User: The target is a fibronectin type-III domain of human receptor-type tyrosine-protein phosphatase S.

Target sequence: SPKNFKVKMIMKTSVLLSWEFPDNYNSPTPYKIQYNGLTLDVDGRTTKKLITHLKPHTFYNFVLTNRGSSLGGLQQTVTAWTAFN

Starting minibinder: GTVVLYLDDEEPVTITPDAAEAALRARLARRVLRRNARRLRRFFRRARRDPRVQLHLAIERSDDSGRYAALLWSDDEDDFIRLEGTAGDDADQ

In silico complex, binder last:
Amino acid sequence: SPKNFKVKMIMKTSVLLSWEFPDNYNSPTPYKIQYNGLTLDVDGRTTKKLITHLKPHTFYNFVLTNRGSSLGGLQQTVTAWTAFN
Amino acid sequence: GTVVLYLDDEEPVTITPDAAEAALRARLARRVLRRNARRLRRFFRRARRDPRVQLHLAIERSDDSGRYAALLWSDDEDDFIRLEGTAGDDADQ
């Protein structure tokens, strides 16, 4: 599973999220990011994703998990307030 | 290489480094771009030199006064630039 999931930068209607590859990551697996009732598929070979189409000055909770979500202990969560106008 | 452009809330599009620099020039104040010219040149040079490199450029309009914020990053870690400035208003005063 990925590690060190964090908010890298906050803008008005977007948030840049980042994470690190797991140790011994020889066979990349896809991830997903869930927020505000939506699910976004993410390529397992990446470490950053810009989340767009957010409302300004709004609280969001982002959850990063492997696509094989049966491993419930492998999800990570970060929160962010988007910037004001 | 290529640049993925995230312009406000429009769908991302893949463009050339030259087109990406044009998008910045159209929206950020000239003084902000000149102040950061070396950093921006190094940032885009990677994509110009290596067809496998993909960079990312997000530009958001901050308010109705025409201010823009730009965020530039690469798929490689820690290659990250943030710019803010007034769009199209080069009259300084």
């Amino acid at each position: 599973s990925p590690k060190n999931f964090k908010v890298k930068m906050i803008m008005k209607t977007s948030v840049l999220l980042s994470w690190e590859f797991p140790d011994n990551y020889n066979s990349p697996t896809p991830y997903k990011i869930q927020y505000n009732g939506l699910t976004l598929d993410v390529d397992g070979r990446t470490t950053k994703k810009l989340i767009t189409h957010l409302k300004p000055h709004t609280f969001y909770n982002f959850v990063l998990t492997n696509r094989g979500s049966s491993l419930g202990g492998l999800q990570q969560t970060v929160t962010a307030w988007t910037a004001f106008n | 290489g290529t640049v993925v452009l995230y312009l406000d809330d429009e769908e991302p599009v893949t463009i050339t480094p030259d087109a990406a620099e044009a998008a910045l020039r159209a929206r950020l104040a000239r003084r902000v771009l000149r102040r950061n010219a070396r950093r921006l040149r190094r940032f885009f040079r990677r994509a110009r030199r290596d067809p496998r490199v993909q960079l990312h450029l997000a530009i958001e309009r901050s308010d109705d006064s025409g201010r823009y914020a730009a965020l530039l990053w690469s798929d490689d870690e820690d290659d990250f630039i943030r710019l803010e400035g007034t769009a199209g208003d080069d009259a300084d005063q």

All structures and binding effects discussed here are predicted, and none is measured.

What does p.Tyr6Val do in the binder's first strand?

Expert: It is predicted to be deleterious. Tyr6 rests against target Leu50, whereas the shorter valine finds no lasting partner, probably for lack of reach. The binder shifts, and its Glu60 loses a hydrogen bond to target Ser14. The starting design remains the reference for comparison.

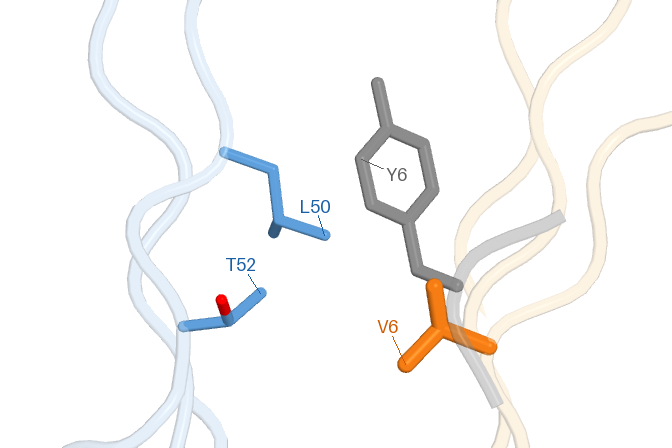
The p.Tyr6Val swap near target Leu50 and Thr52, with the old side chain gray, the new one orange and target residues blue. Dashes in these pictures mark polar contacts in a single prediction; some don't hold up in repeat predictions, and the text doesn't count them.

User: What about p.Glu77Asp, in a loop?

Expert: This swap is predicted to be neutral and is not kept. Glu77 only grazes target Lys48. Aspartate preserves the charge and hydrogen-bonds to that lysine through its own backbone, without apparent benefit.

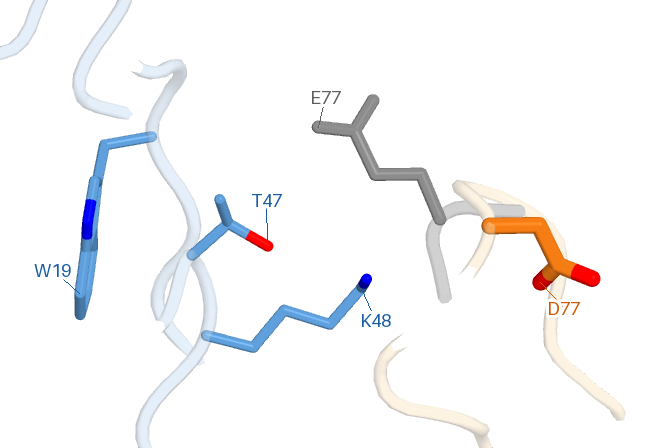
The p.Glu77Asp swap with target Trp19, Thr47 and Lys48.

User: And p.Ser62Asp, in the third strand?

Expert: It is computed to be unfavorable, so the reference stands. The backbone of Ser62 hydrogen-bonds to target Lys12, while aspartate merely brushes target Lys12 and Asn85. Binder Asp63 gains a salt bridge to that lysine, apparently too little compensation.

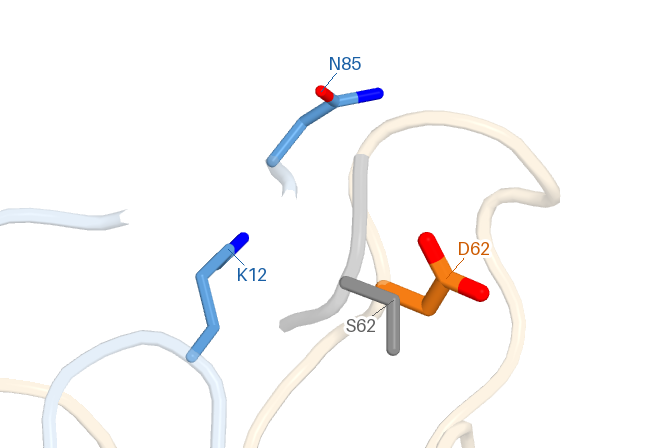
The p.Ser62Asp swap beside target Lys12 and Asn85.

User: How does a design with p.Asp9Pro and p.Glu60Ile fare?

Expert: It is predicted to be strongly deleterious and is dropped. In the reference, loop residue Asp9 hydrogen-bonds to target Thr13 and His53, and third-strand Glu60 to the backbone of target Lys12, Thr13 and Ser14. Neither new side chain can form such bonds. The design has no reliable placement, and the swaps' effects cannot be separated.

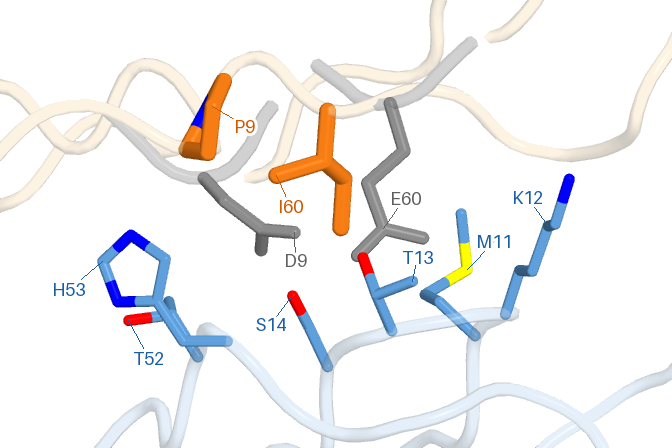
The p.Glu60Ile and p.Asp9Pro swaps with target Met11 through Ser14, Thr52 and His53.

User: What about p.Glu60Gly with p.Leu71Met?

Expert: The pair is computed to be highly unfavorable, and neither is kept. Glycine removes the hydrogen-bonding side chain of Glu60, while methionine replaces a fourth-strand leucine nestled against target Met9, Met11 and Leu16. Either could matter, and the new contacts are uncertain.

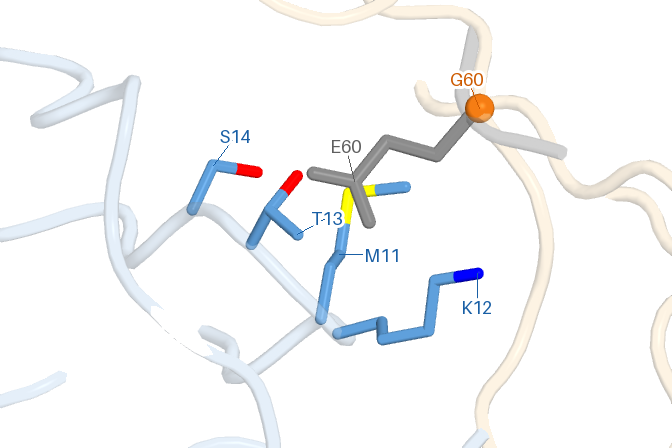
The p.Glu60Gly swap, overlaid on the reference pose, with target Met11 through Ser14.

User: And p.Asp78Glu with p.Arg82Val?

Expert: This design is predicted to be deleterious and is set aside. Loop residue Asp78 forms a salt bridge with target Lys8, which glutamate only skims. In the fifth strand, valine retains arginine's contact with target Met9. The binder shifts, and the lost bridge may contribute, though neither swap is tested alone.

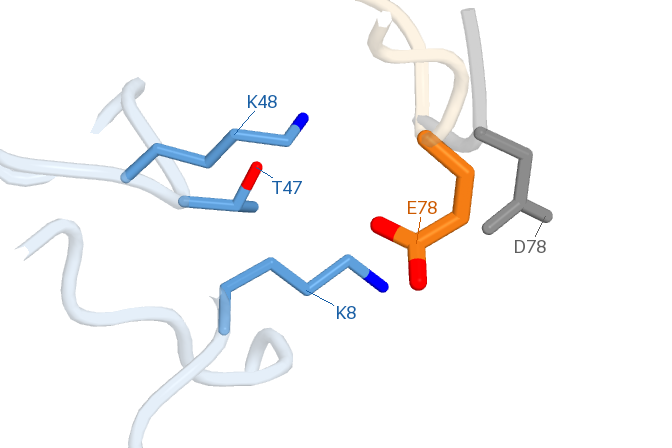
The p.Asp78Glu swap with target Lys8, Thr47 and Lys48.

User: What do the loop swaps p.Asp63Thr and p.Asp75Asn do?

Expert: Together they are computed to be unfavorable, leaving the reference unchanged. Asp63 lightly touches target Lys12 and Asn85, as Asp75 does target Thr47 and Lys48. The variant cannot be placed with confidence, and such faint contacts do not explain the result.

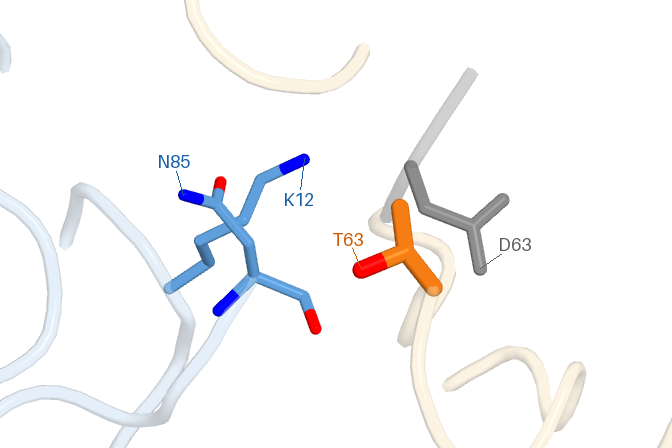
The p.Asp63Thr swap near target Lys12 and Asn85.

User: How about p.Glu10Leu with p.Ser62Met?

Expert: The predicted effect is neutral, and neither carries forward. Loop position 10 has no lasting target contact either way. Met62 trades serine's backbone bond to target Lys12 for packing against target Met11. That hydrophobic contact may offset losses elsewhere, including the bridge from binder Asp78 to target Lys8.

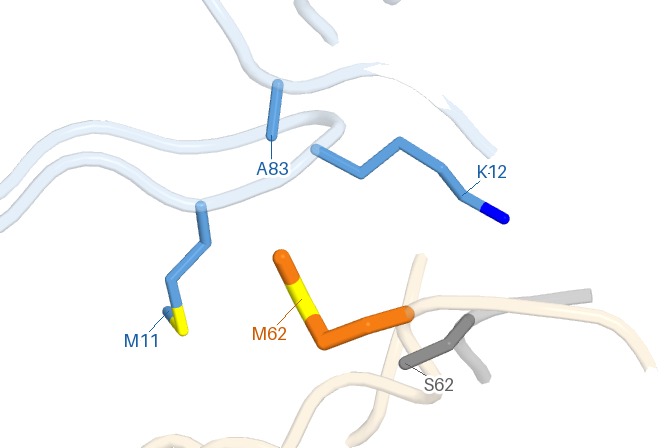
The p.Ser62Met swap with target Met11, Lys12 and Ala83.

User: What does p.Tyr6Met do?

Expert: It is predicted to be deleterious, so tyrosine stays. No dependable binding arrangement emerges. Since valine also falls short, hydrophobicity alone seems insufficient, and target Leu50 may prefer a broad aromatic ring.

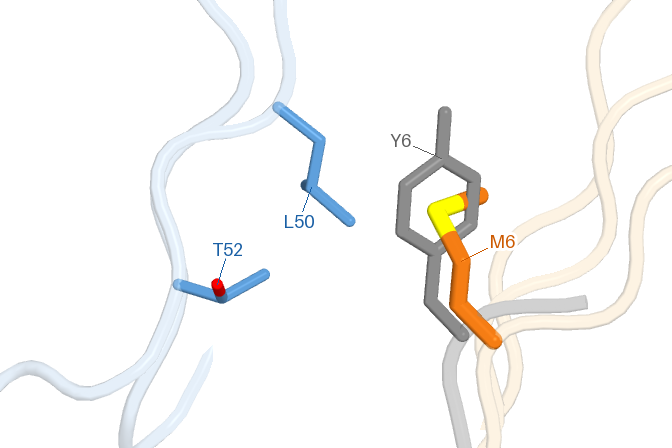
The p.Tyr6Met swap beside target Leu50 and Thr52.

User: And p.Glu11Asn with p.Glu60Trp?

Expert: This design is computed to be strongly unfavorable and is discarded. Binder Glu11, in a loop, scarcely meets target His53, while tryptophan puts a bulky ring where Glu60 accepts hydrogen bonds. Losing Glu60 is the likelier cause, but the swaps come together and the modelled placement is unreliable.

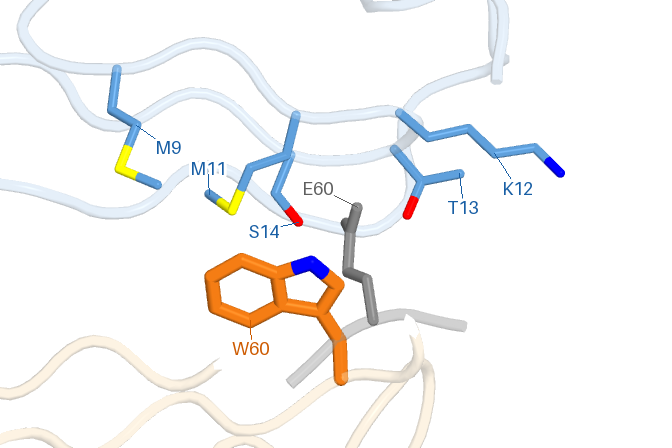
The p.Glu60Trp swap with target Met9 and Met11 through Ser14.

User: What about p.Asp8Glu with p.Asp64Glu, both in loops?

Expert: The pair is predicted to be beneficial, and this design becomes the reference. Neither aspartate steadily touches the target, but Glu8 forms a salt bridge with target Lys12, and Glu64 grazes target Asn85. Binder Asp63 also engages both those residues, while binder Asp9 loses contacts with target His53. Longer reach plausibly helps, though neither swap can take sole credit.

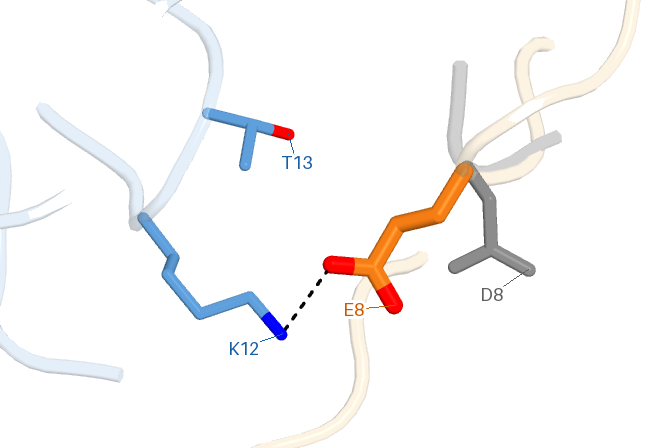
The p.Asp8Glu swap near target Lys12 and Thr13.

User: How does the loop swap p.Phe80Val fare?

Expert: It is computed to be favorable and joins the reference. Phenylalanine lies against target Lys8 and Met9, and valine keeps both while adding target Leu16. Binder Asp75 now engages target Thr46 and Thr47, although the salt bridges to target Lys12 disappear. The smaller side chain may let this region settle closer.

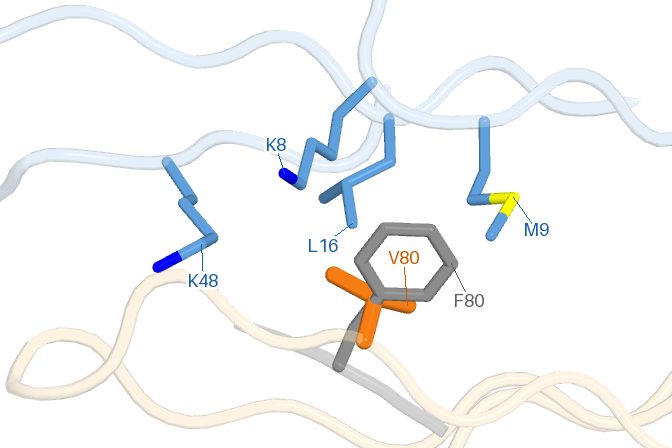
The p.Phe80Val swap with target Lys8, Met9, Leu16 and Lys48.

User: And p.Glu60Asp?

Expert: This swap is predicted to be strongly deleterious, so glutamate stays. Aspartate keeps the hydrogen bonds to target Lys12 and Thr13 but loses the bond to target Ser14. Binder Arg61 moves near the like-charged target Lys12, and binder Asp75 loses bonds to target Thr47. The shorter side chain probably pulls the binder into a poorer fit, so charge alone seems insufficient.

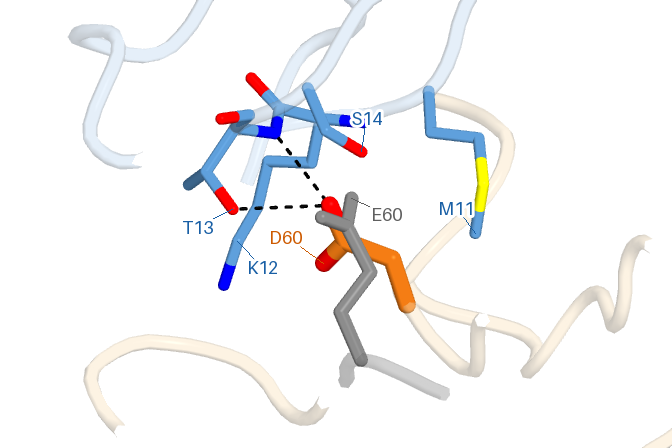
The p.Glu60Asp swap with target Met11 through Ser14.

User: What about p.Arg61Trp, in the third strand?

Expert: The prediction is neutral, and the reference keeps arginine. Both residues bond to target Lys12 through their backbone, which may explain the tolerance. Binder Glu8 regains its salt bridge, while binder Asp75 loses bonds to target Thr47 and Lys48.

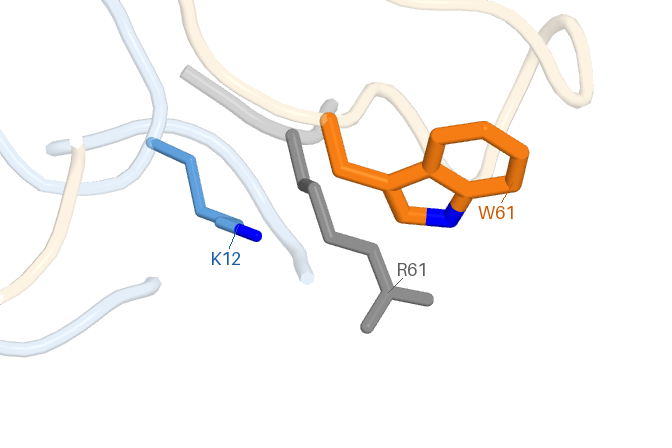
The p.Arg61Trp swap beside target Lys12.

User: What do p.Asp63Val and p.Asp75Gln do together?

Expert: They are computed to be favorable, and both enter the reference. Val63 still leans on target Asn85. Gln75 keeps aspartate's contact with target Thr46 and its bonds to the backbone of target Thr47 and Lys48. The gains appear elsewhere: binder Glu8 bridges to target Lys12, and binder Glu60 and Glu64 bond to the backbone of target Ser14 and Asn85, respectively. These may explain the benefit, which cannot be assigned to either swap.

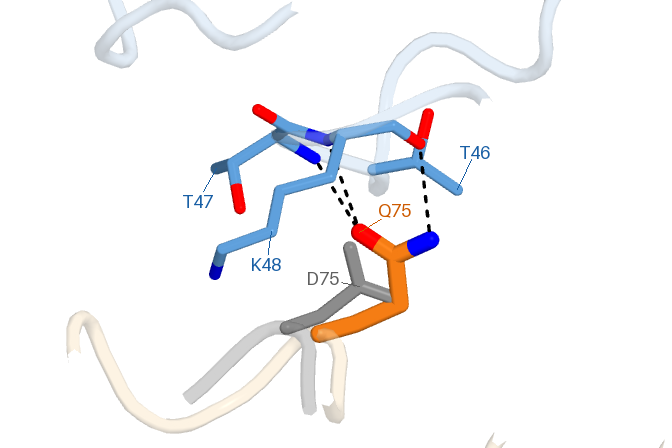
The p.Asp75Gln swap with target Thr46, Thr47 and Lys48.

User: And p.Glu8Asn with p.Val80Ile?

Expert: This design is predicted to be strongly deleterious and is not kept. Uncharged Asn8 loses the salt bridge to target Lys12, and the larger Ile80 loses contact with target Met9. Binder Asp78 also lets go of target Lys8, although binder Asp9 regains contacts with target Thr13 and His53. Lost charge pairing and crowding may both contribute.

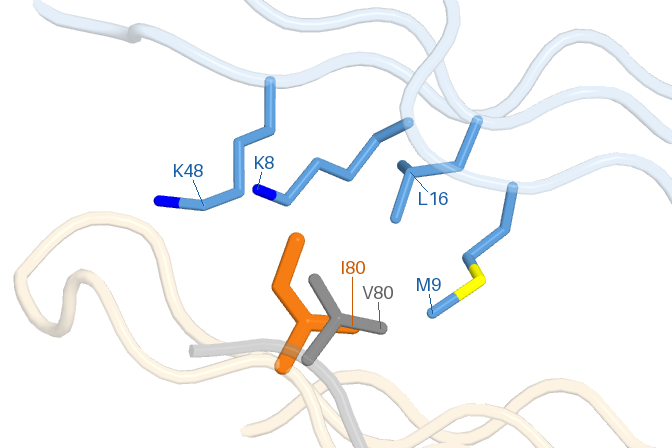
The p.Val80Ile swap with target Lys8, Met9, Leu16 and Lys48.

User: Which design ranks highest, and what does this target want from a binder?

Expert: The design carrying p.Asp8Glu, p.Asp63Val, p.Asp64Glu, p.Asp75Gln and p.Phe80Val ranks highest. It is computed to be far more favorable than the start, with a confidently modelled interface.

Its sequence: GTVVLYLEDEEPVTITPDAAEAALRARLARRVLRRNARRLRRFFRRARRDPRVQLHLAIERSVESGRYAALLWSQDEDDVIRLEGTAGDDADQ

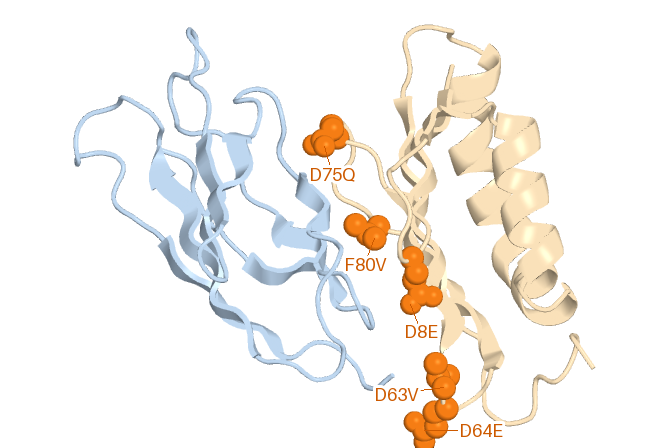
The whole final complex, with the target pale blue, the binder pale orange and side chains that differ from the start as orange spheres.

Above all, the predictions favor glutamate at binder position 60, long enough to hydrogen-bond along the target loop from Lys12 to Ser14. On the target's strands, they favor tyrosine at binder position 6 against Leu50 and a compact valine at 80 against Met9 and Leu16. Binder Leu71 and Trp73 complete that hydrophobic patch, though neither is varied alone.

Around it, the favored design pairs binder Glu8 and Asp78 with target Lys12 and Lys8, sets binder Val63 and Glu64 beside target Asn85, and offers polar Gln75 to the target backbone. The evidence for these comes from paired swaps.

The predictions argue against shortening or replacing binder Glu60, trading the ring at 6 for valine or methionine, or putting aspartate at 62. Less certainly, they also disfavor removing the charge at 8 or lengthening the acid at 78.